Scientist: Our target is FliS, a bacterial chaperone that holds flagellin subunits until they are exported. What does the site look like?

Colleague: It is mostly helical, with greasy patches bordered by charged residues. A binder therefore needs both nonpolar side chains and well-placed charges. Everything we say about binding here is inferred by computation; none of it has been observed in an experiment.

Scientist: These are the starting sequences, the second being a 91-residue minibinder.

Target, FliS: MSYGNAAQAYQANDVMGRPPEQLVVLLYEHLLVNLRRSALQIHRGDIEGKTRSLGRASDIVFELLSALDREKGGELASRLAALYGYFISEISQIGRTLDQERLARLISIVASLHTSWIEAAKQVAAGRQEAVQ

Starting binder: MLSLKELKAVFKFMESMKNRPRRRMRIAFIVFEDFADEVLETGNEEDFEELVKFYEFIVKEYEKNKDDPEIREIFELFKEIFEEVVKEFKQ

Computed backbone of the complex, before any changes:
Amino acid sequence: MSYGNAAQAYQANDVMGRPPEQLVVLLYEHLLVNLRRSALQIHRGDIEGKTRSLGRASDIVFELLSALDREKGGELASRLAALYGYFISEISQIGRTLDQERLARLISIVASLHTSWIEAAKQVAAGRQEAVQ
Amino acid sequence: MLSLKELKAVFKFMESMKNRPRRRMRIAFIVFEDFADEVLETGNEEDFEELVKFYEFIVKEYEKNKDDPEIREIFELFKEIFEEVVKEFKQ
């Protein structure tokens, strides 16, 4: 199986049928795609491209934020909402300043959280299978 | 940073994604936008064929919810991007 094949990552039926935990993982994947794309665009001086990529990254973070049920999630949901506010603020500042080091740090944070979400989603799926059997 | 236990707990409060066609369509659009860009950047014919399949699936999902004005608006955005890709790919 080819690592990083974009066509295999982009299937509509997969998006429409994914359980919620896998949608979070998917959104982080595309958040990273757009942040990393913007890094290349800033390096190359492609200002219009980086604006599009950072705008999409911001939209993805807003989708993640809007998915939180802050009434049911209480303090935990509020902490995650604050983190997403931080991501949105960082994306905005990076877009204004073209600060490549700041963007690299943001990518590192998002990538680490993406890995943690993958593991969390995997454990939720495994627990679901054990309960059924 | 949130712990693994905390991340797992968050999924309990993500039920708003369940059975939410508007949200699913918005997320599908995010994916479609990135995929369309990849197709245009590479010019890869196999990827273009997969983009066509993606769009065809979205048409079917739209038909299930065409009475919803928000879903109609999202679908119009899909259509605009798809038509642009087809135009550029045929040049």

Colleague: In the starting model, helix 1 of the binder lies near target Leu76, Leu80, Trp117 and Ala120. Helix 2 runs past target Val15, Leu23, His30, Arg56 and Glu63, and helix 3 reaches target Tyr10 to Met16.

Scientist: The first round pairs Leu4Phe, on helix 1, with Arg23Ala, on helix 2. How does it fare?

Colleague: Computed binding goes down sharply, so the start remains the running best. Binder Leu4 touches target Glu119 and Ala120, while Phe4 keeps only Glu119. Arg23 forms a salt bridge with target Glu63 and hydrogen-bonds to Ser66; Ala23 has just a faint contact with Glu63. Losing that charge pairing probably hurts, but the two mutations aren't separated.

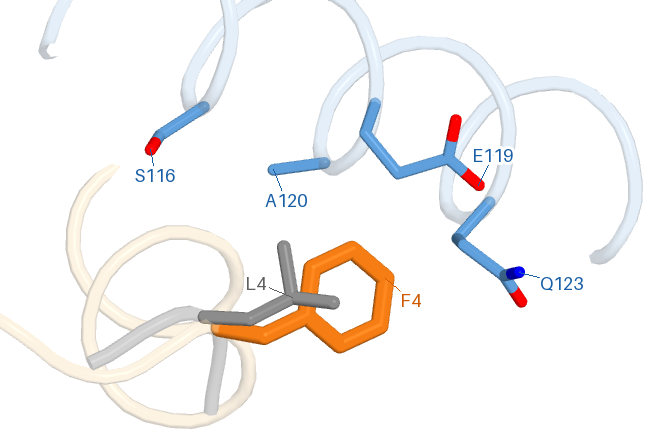
Leu4Phe, with the old side chain in gray, the new one in orange and target residues Ser116, Glu119, Ala120 and Gln123 in blue. Throughout, dashed lines are the polar contacts of just the one model drawn; a bond that most other predictions lack is treated as absent in the text.

Scientist: Next is Ile30Val on helix 2, with Glu50Leu on helix 3.

Colleague: That is a poorer predicted binder, and neither mutation is kept. Val30 still touches target His30 and Ile60, as Ile30 does. Leu50 finds no lasting partner on the target, where Glu50 only grazes Ala7. Nearby, binder Val31 loses target Val15. Those small changes don't settle which mutation is responsible.

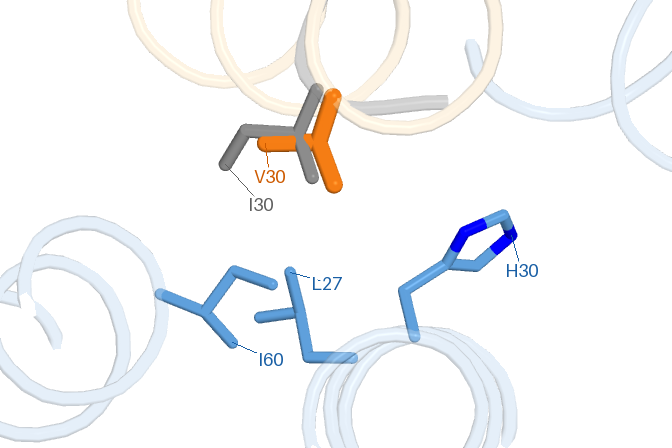
Ile30Val beside target residues Leu27, His30 and Ile60.

Scientist: The following round combines Phe35His on helix 2 with Phe57Asp on helix 3.

Colleague: Computed binding stays about level, and the running best is unchanged. Phe35 sits against target Ala7 and Tyr10, and His35 keeps a weak touch on Tyr10. Phe57 covers target Ala12, Asn13 and Met16; Asp57 keeps only Asn13 but hydrogen-bonds to it. That polar contact may offset some of the lost nonpolar surface.

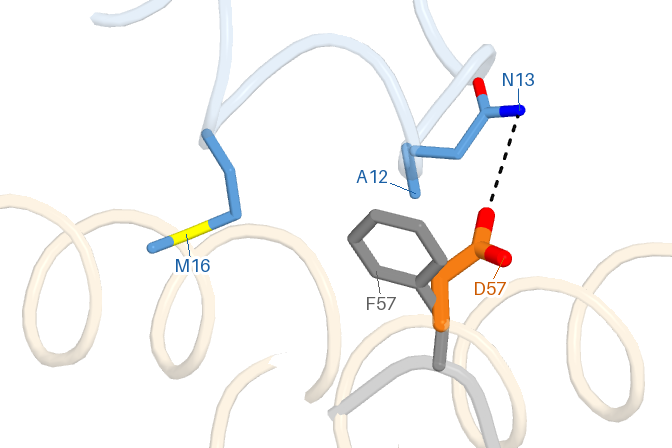
Phe57Asp beside target residues Ala12, Asn13 and Met16.

Scientist: What about Leu7Ile alone, on helix 1?

Colleague: It is computed to be unfavorable, so Leu7 stays. Leu7 meets target Leu113, Ser116 and Trp117. Ile7 gives up Leu113 and picks up Ala120, while binder Lys8 loses Ala120 and Val124. The two side chains are equally greasy but differ in shape, so fit is the likelier issue. Losing Leu113 can't be the whole story, because the previous round lost it too and held level.

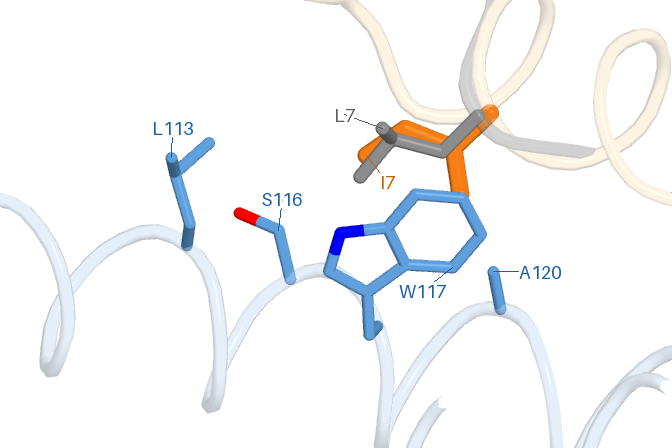
Leu7Ile beside target residues Leu113, Ser116, Trp117 and Ala120.

Scientist: Then Phe11Ile on helix 1, together with Phe54Tyr on helix 3.

Colleague: No real change in computed binding, and neither is carried forward. Phe11 sits among target Glu21, Val24, Trp117, Ala120, Ala121 and Val124. Ile11 loses Val24 and Ala121 but holds the other four, perhaps because it is still nonpolar. Tyr54 keeps all of Phe54's partners: target Tyr10, Gln11 and Ala12.

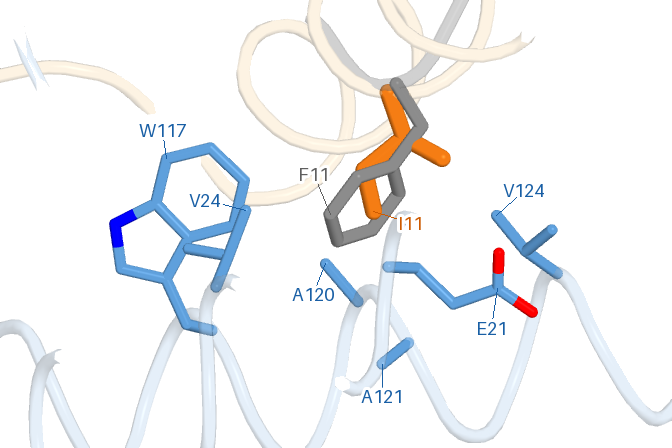
Phe11Ile beside target residues Glu21, Val24, Trp117, Ala120, Ala121 and Val124.

Scientist: Ile30Val comes back, this time with Ala28Glu, also on helix 2.

Colleague: The pair is predicted to destabilize the complex strongly, and it is dropped. Val30 again keeps target His30 and Ile60. Ala28 lightly touches target Val15 and Met16, and Glu28 retains only a light touch on Val15. Putting a charge beside those nonpolar residues is a plausible cause, though not an isolated one.

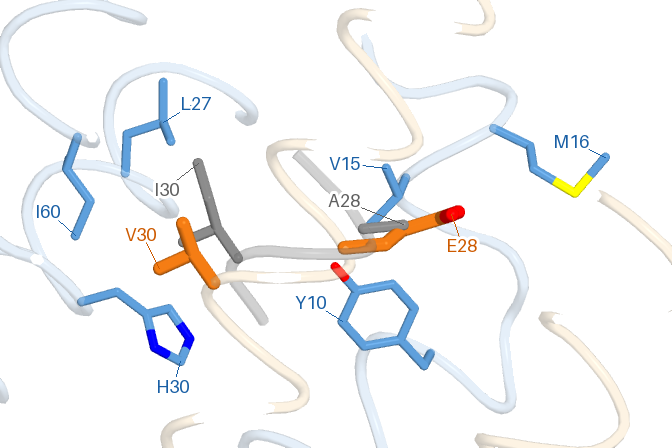
Ile30Val and Ala28Glu beside target residues Tyr10, Val15, Met16, Leu27, His30 and Ile60.

Scientist: Now Arg24Asp on helix 2, with Phe57Tyr on helix 3.

Colleague: Computed binding goes down, and the running best stands. The side chain of Arg24 hydrogen-bonds to the target backbone at Val15, Met16 and Arg18, and also touches Met16 and Leu23. Asp24 bonds to the backbone of Gly17 instead and keeps Met16. Tyr57 holds all of Phe57's contacts. Binder Arg23 also loses its salt bridge with target Glu63, which may contribute.

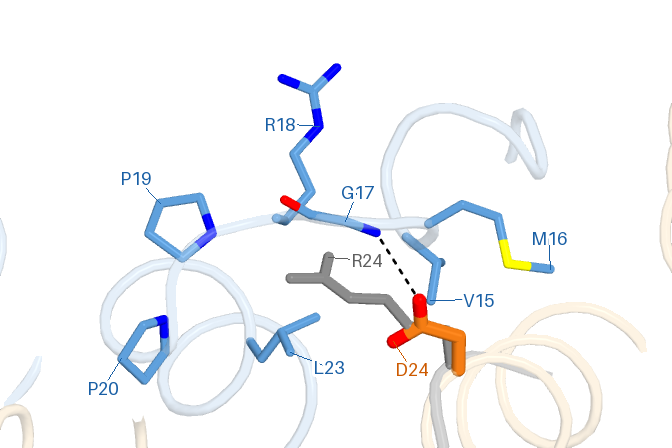
Arg24Asp beside target residues Val15, Met16, Gly17, Arg18, Pro19, Pro20 and Leu23.

Scientist: Phe13Thr, near the end of helix 1, is tried by itself.

Colleague: It comes out about even, and Phe13 is retained. Phe13 lies on target Lys72 and Gly73, and its backbone bonds to that of Asp69. Thr13 keeps only Lys72. So much contact lost for so little effect suggests that Phe13 adds little in this version of the binder.

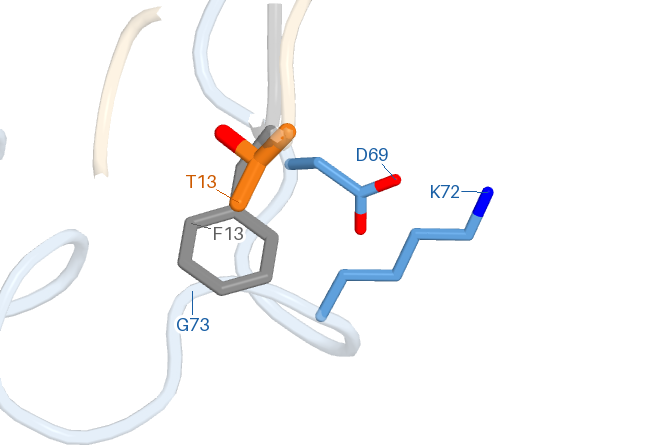
Phe13Thr beside target residues Asp69, Lys72 and Gly73.

Scientist: The next pair is Leu4Gln on helix 1 and Val31Ile on helix 2.

Colleague: This is a poorer predicted binder, so both are left out. Gln4 keeps target Glu119 and Ala120 and adds hydrogen bonds to the backbone of Ser116 and Ala120. Ile31 keeps all of Val31's neighbors: target Tyr10, Val15, Leu26 and His30. The contacts don't explain the drop.

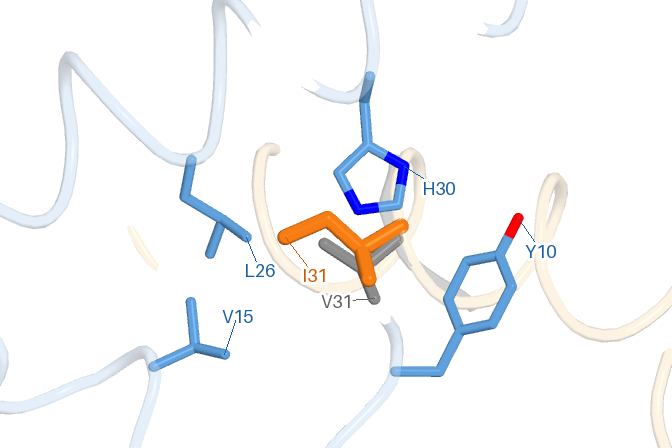
Val31Ile beside target residues Tyr10, Val15, Leu26 and His30.

Scientist: Phe11Met then goes in with Phe57Trp.

Colleague: Computed to be unfavorable, and not carried forward. Met11 loses target Val24 and Val124, and Trp57 loses Asn13. Binder Leu2, Val10 and Met14 each lose a contact as well. The larger Trp may fit less well, but Met11 could equally be at fault.

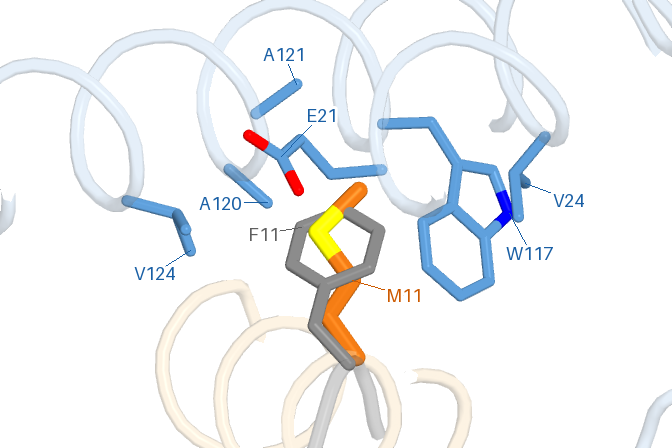
Phe11Met beside target residues Glu21, Val24, Trp117, Ala120, Ala121 and Val124.

Scientist: Phe54Tyr now gets a round of its own.

Colleague: Computed binding holds steady, and Phe54 stays. Tyr54 touches only target Ala12 this time, without Tyr10 or Gln11. Both side chains are aromatic and similar in size, which may be why the swap matters so little.

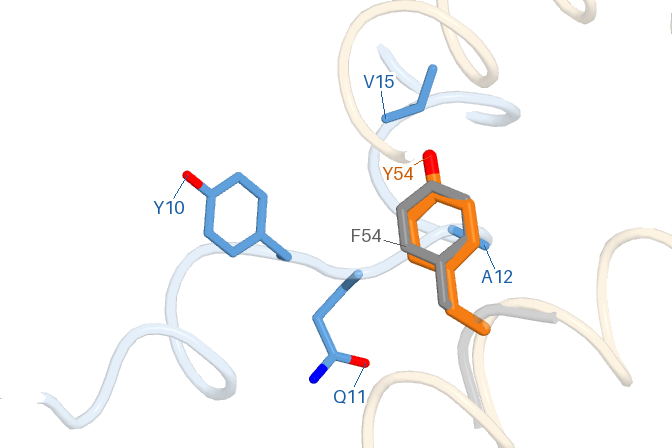
Phe54Tyr beside target residues Tyr10, Gln11, Ala12 and Val15.

Scientist: Position 24 returns, with Arg24Gln as the only mutation.

Colleague: It is a better predicted binder, and it becomes the running best. Oddly, Gln24 gives up the hydrogen bonds to the backbone of target Val15, Met16 and Arg18, as well as the contact with Leu23, and keeps only Met16. Elsewhere, the backbone of binder Glu15 gains a bond with that of target Ala67. The contacts alone don't show why this is a gain.

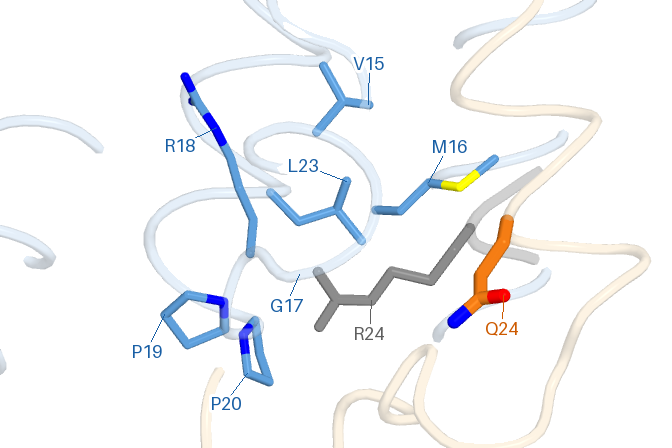
Arg24Gln beside target residues Val15, Met16, Gly17, Arg18, Pro19, Pro20 and Leu23.

Scientist: With Gln24 in place, the next round has Phe11His and Glu50Ile.

Colleague: Computed binding goes down heavily, so both are rejected. His11 keeps only target Val124 from Phe11's broad set, and Ile50 only brushes Ala7 and Gln11. The whole binder also shifts, costing Leu4 its contacts with target Glu119 and Ala120. A more polar side chain probably suits this greasy pocket poorly, though Glu50Ile could share the blame.

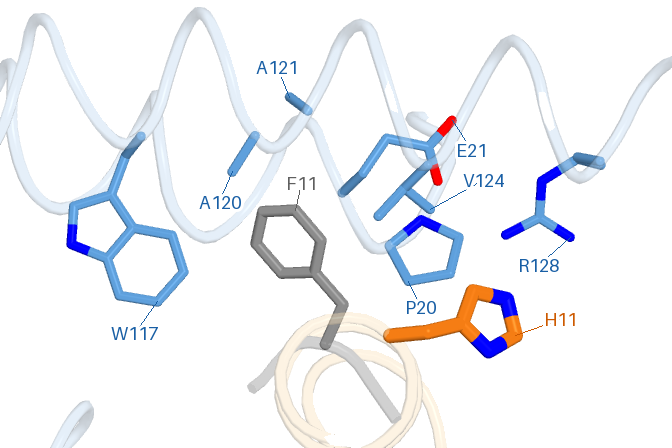
Phe11His beside target residues Pro20, Glu21, Trp117, Ala120, Ala121, Val124 and Arg128.

Scientist: What do Val10Ala, on helix 1, and Ile27Val, on helix 2, do together?

Colleague: They are predicted to stabilize the complex, and both join Gln24 in the running best. Ala10 keeps target Trp117 but loses Leu76 and Leu80. Val27 keeps Leu23 and gains Glu63. Around them, binder Phe13 reaches target Leu80, and Met14 reaches Leu68 and Trp117. The smaller side chains may give those neighbors room, but the credit can't be divided.

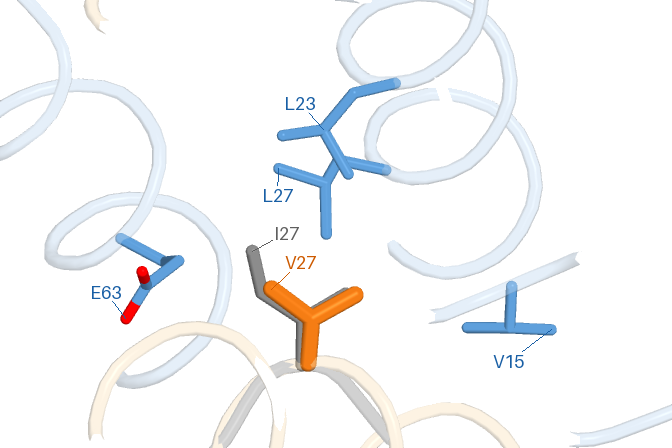
Ile27Val beside target residues Val15, Leu23, Leu27 and Glu63.

Scientist: Glu46Tyr, on helix 3, is next.

Colleague: A much poorer predicted binder, so Glu46 remains. Glu46 has no steady target contact, whereas Tyr46 gains Ala7. Meanwhile, the backbone bond between binder Glu15 and target Ala67 disappears. One added contact clearly doesn't guarantee a gain, and the contacts only hint at the reason.

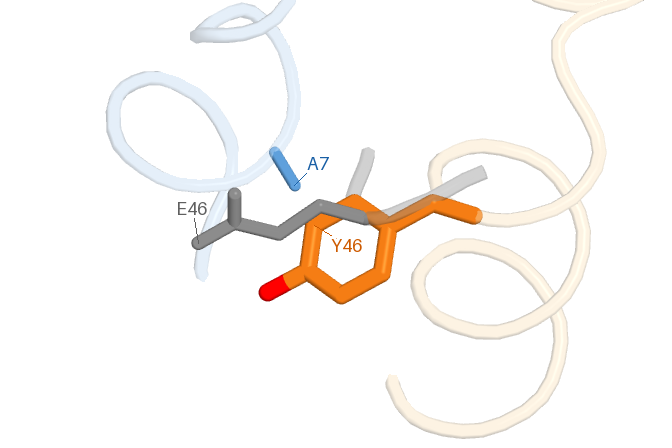
Glu46Tyr beside target residue Ala7.

Scientist: Then Glu6Trp, on helix 1, with Glu41Met, on helix 2.

Colleague: The pair is computed to be highly unfavorable and goes no further. Glu6 touches target Leu76 and forms a salt bridge with Arg79. Trp6 touches Glu75, Leu76 and Arg79, but carries no charge to pair with the arginine, a likely cost. Position 41 has no steady target contact either way.

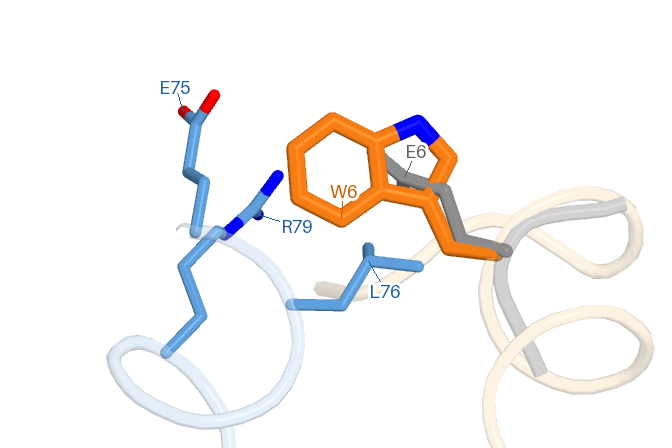
Glu6Trp beside target residues Glu75, Leu76 and Arg79.

Scientist: And Arg23Phe, alone on helix 2?

Colleague: It is predicted to destabilize the complex badly, so Arg23 stays. Phe23 gains target Leu23 and Leu27 and still touches Glu63 and Ala67, but the salt bridge with Glu63 is gone. As with Arg23Ala, the missing positive charge is the likeliest reason.

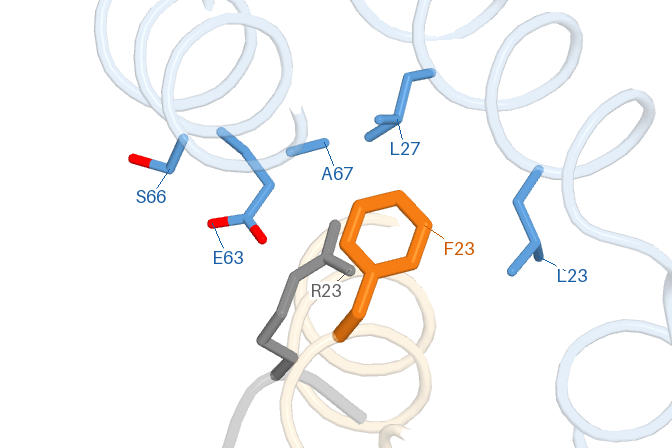
Arg23Phe beside target residues Leu23, Leu27, Glu63, Ser66 and Ala67.

Scientist: Which design finishes as the overall best?

Colleague: The one carrying Arg24Gln, Val10Ala and Ile27Val, computed to be a far better binder than the start.

Final binder: MLSLKELKAAFKFMESMKNRPRRQMRVAFIVFEDFADEVLETGNEEDFEELVKFYEFIVKEYEKNKDDPEIREIFELFKEIFEEVVKEFKQ

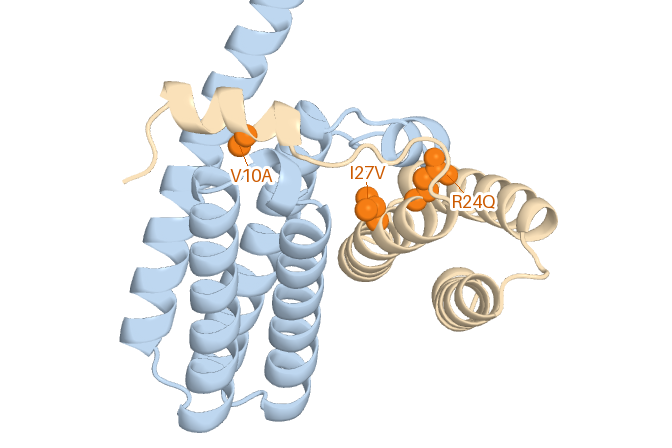
The whole final complex, with the target in pale blue, the binder in pale orange and the side chains that differ from the start as orange spheres.

Scientist: So what does this target want from a binder?

Colleague: The predictions favor charges that meet their opposites. Arg23 faces target Glu63, and both replacements fare much worse, one of them tested alone. Glu6 faces target Arg79, and its loss coincides with a large drop, though in a pair. Binder Glu33, Asp34 and Asp37 also pair with target Arg56, but they are untested.

Along helix 1, nonpolar side chains suit the surface around target Trp117 and Ala120. Leu7 is preferred over Ile. At position 11, Phe or Ile looks acceptable, while Met and His appear only in losing pairs. Position 54 accepts Phe or Tyr.

Size matters too. Ala10 and Val27 help as a pair, and Gln24 beats Arg24 by itself. Val30 falls short twice, but never alone, so Ile30 is only the cautious choice.

What to avoid is trading a salt bridge for more greasy contact, or adding bulk at position 46. A charge at position 28 is also suspect, though unproven. Counting contacts isn't enough: Arg23Phe gains some and still loses badly, while Arg24Gln gives some up and comes out ahead.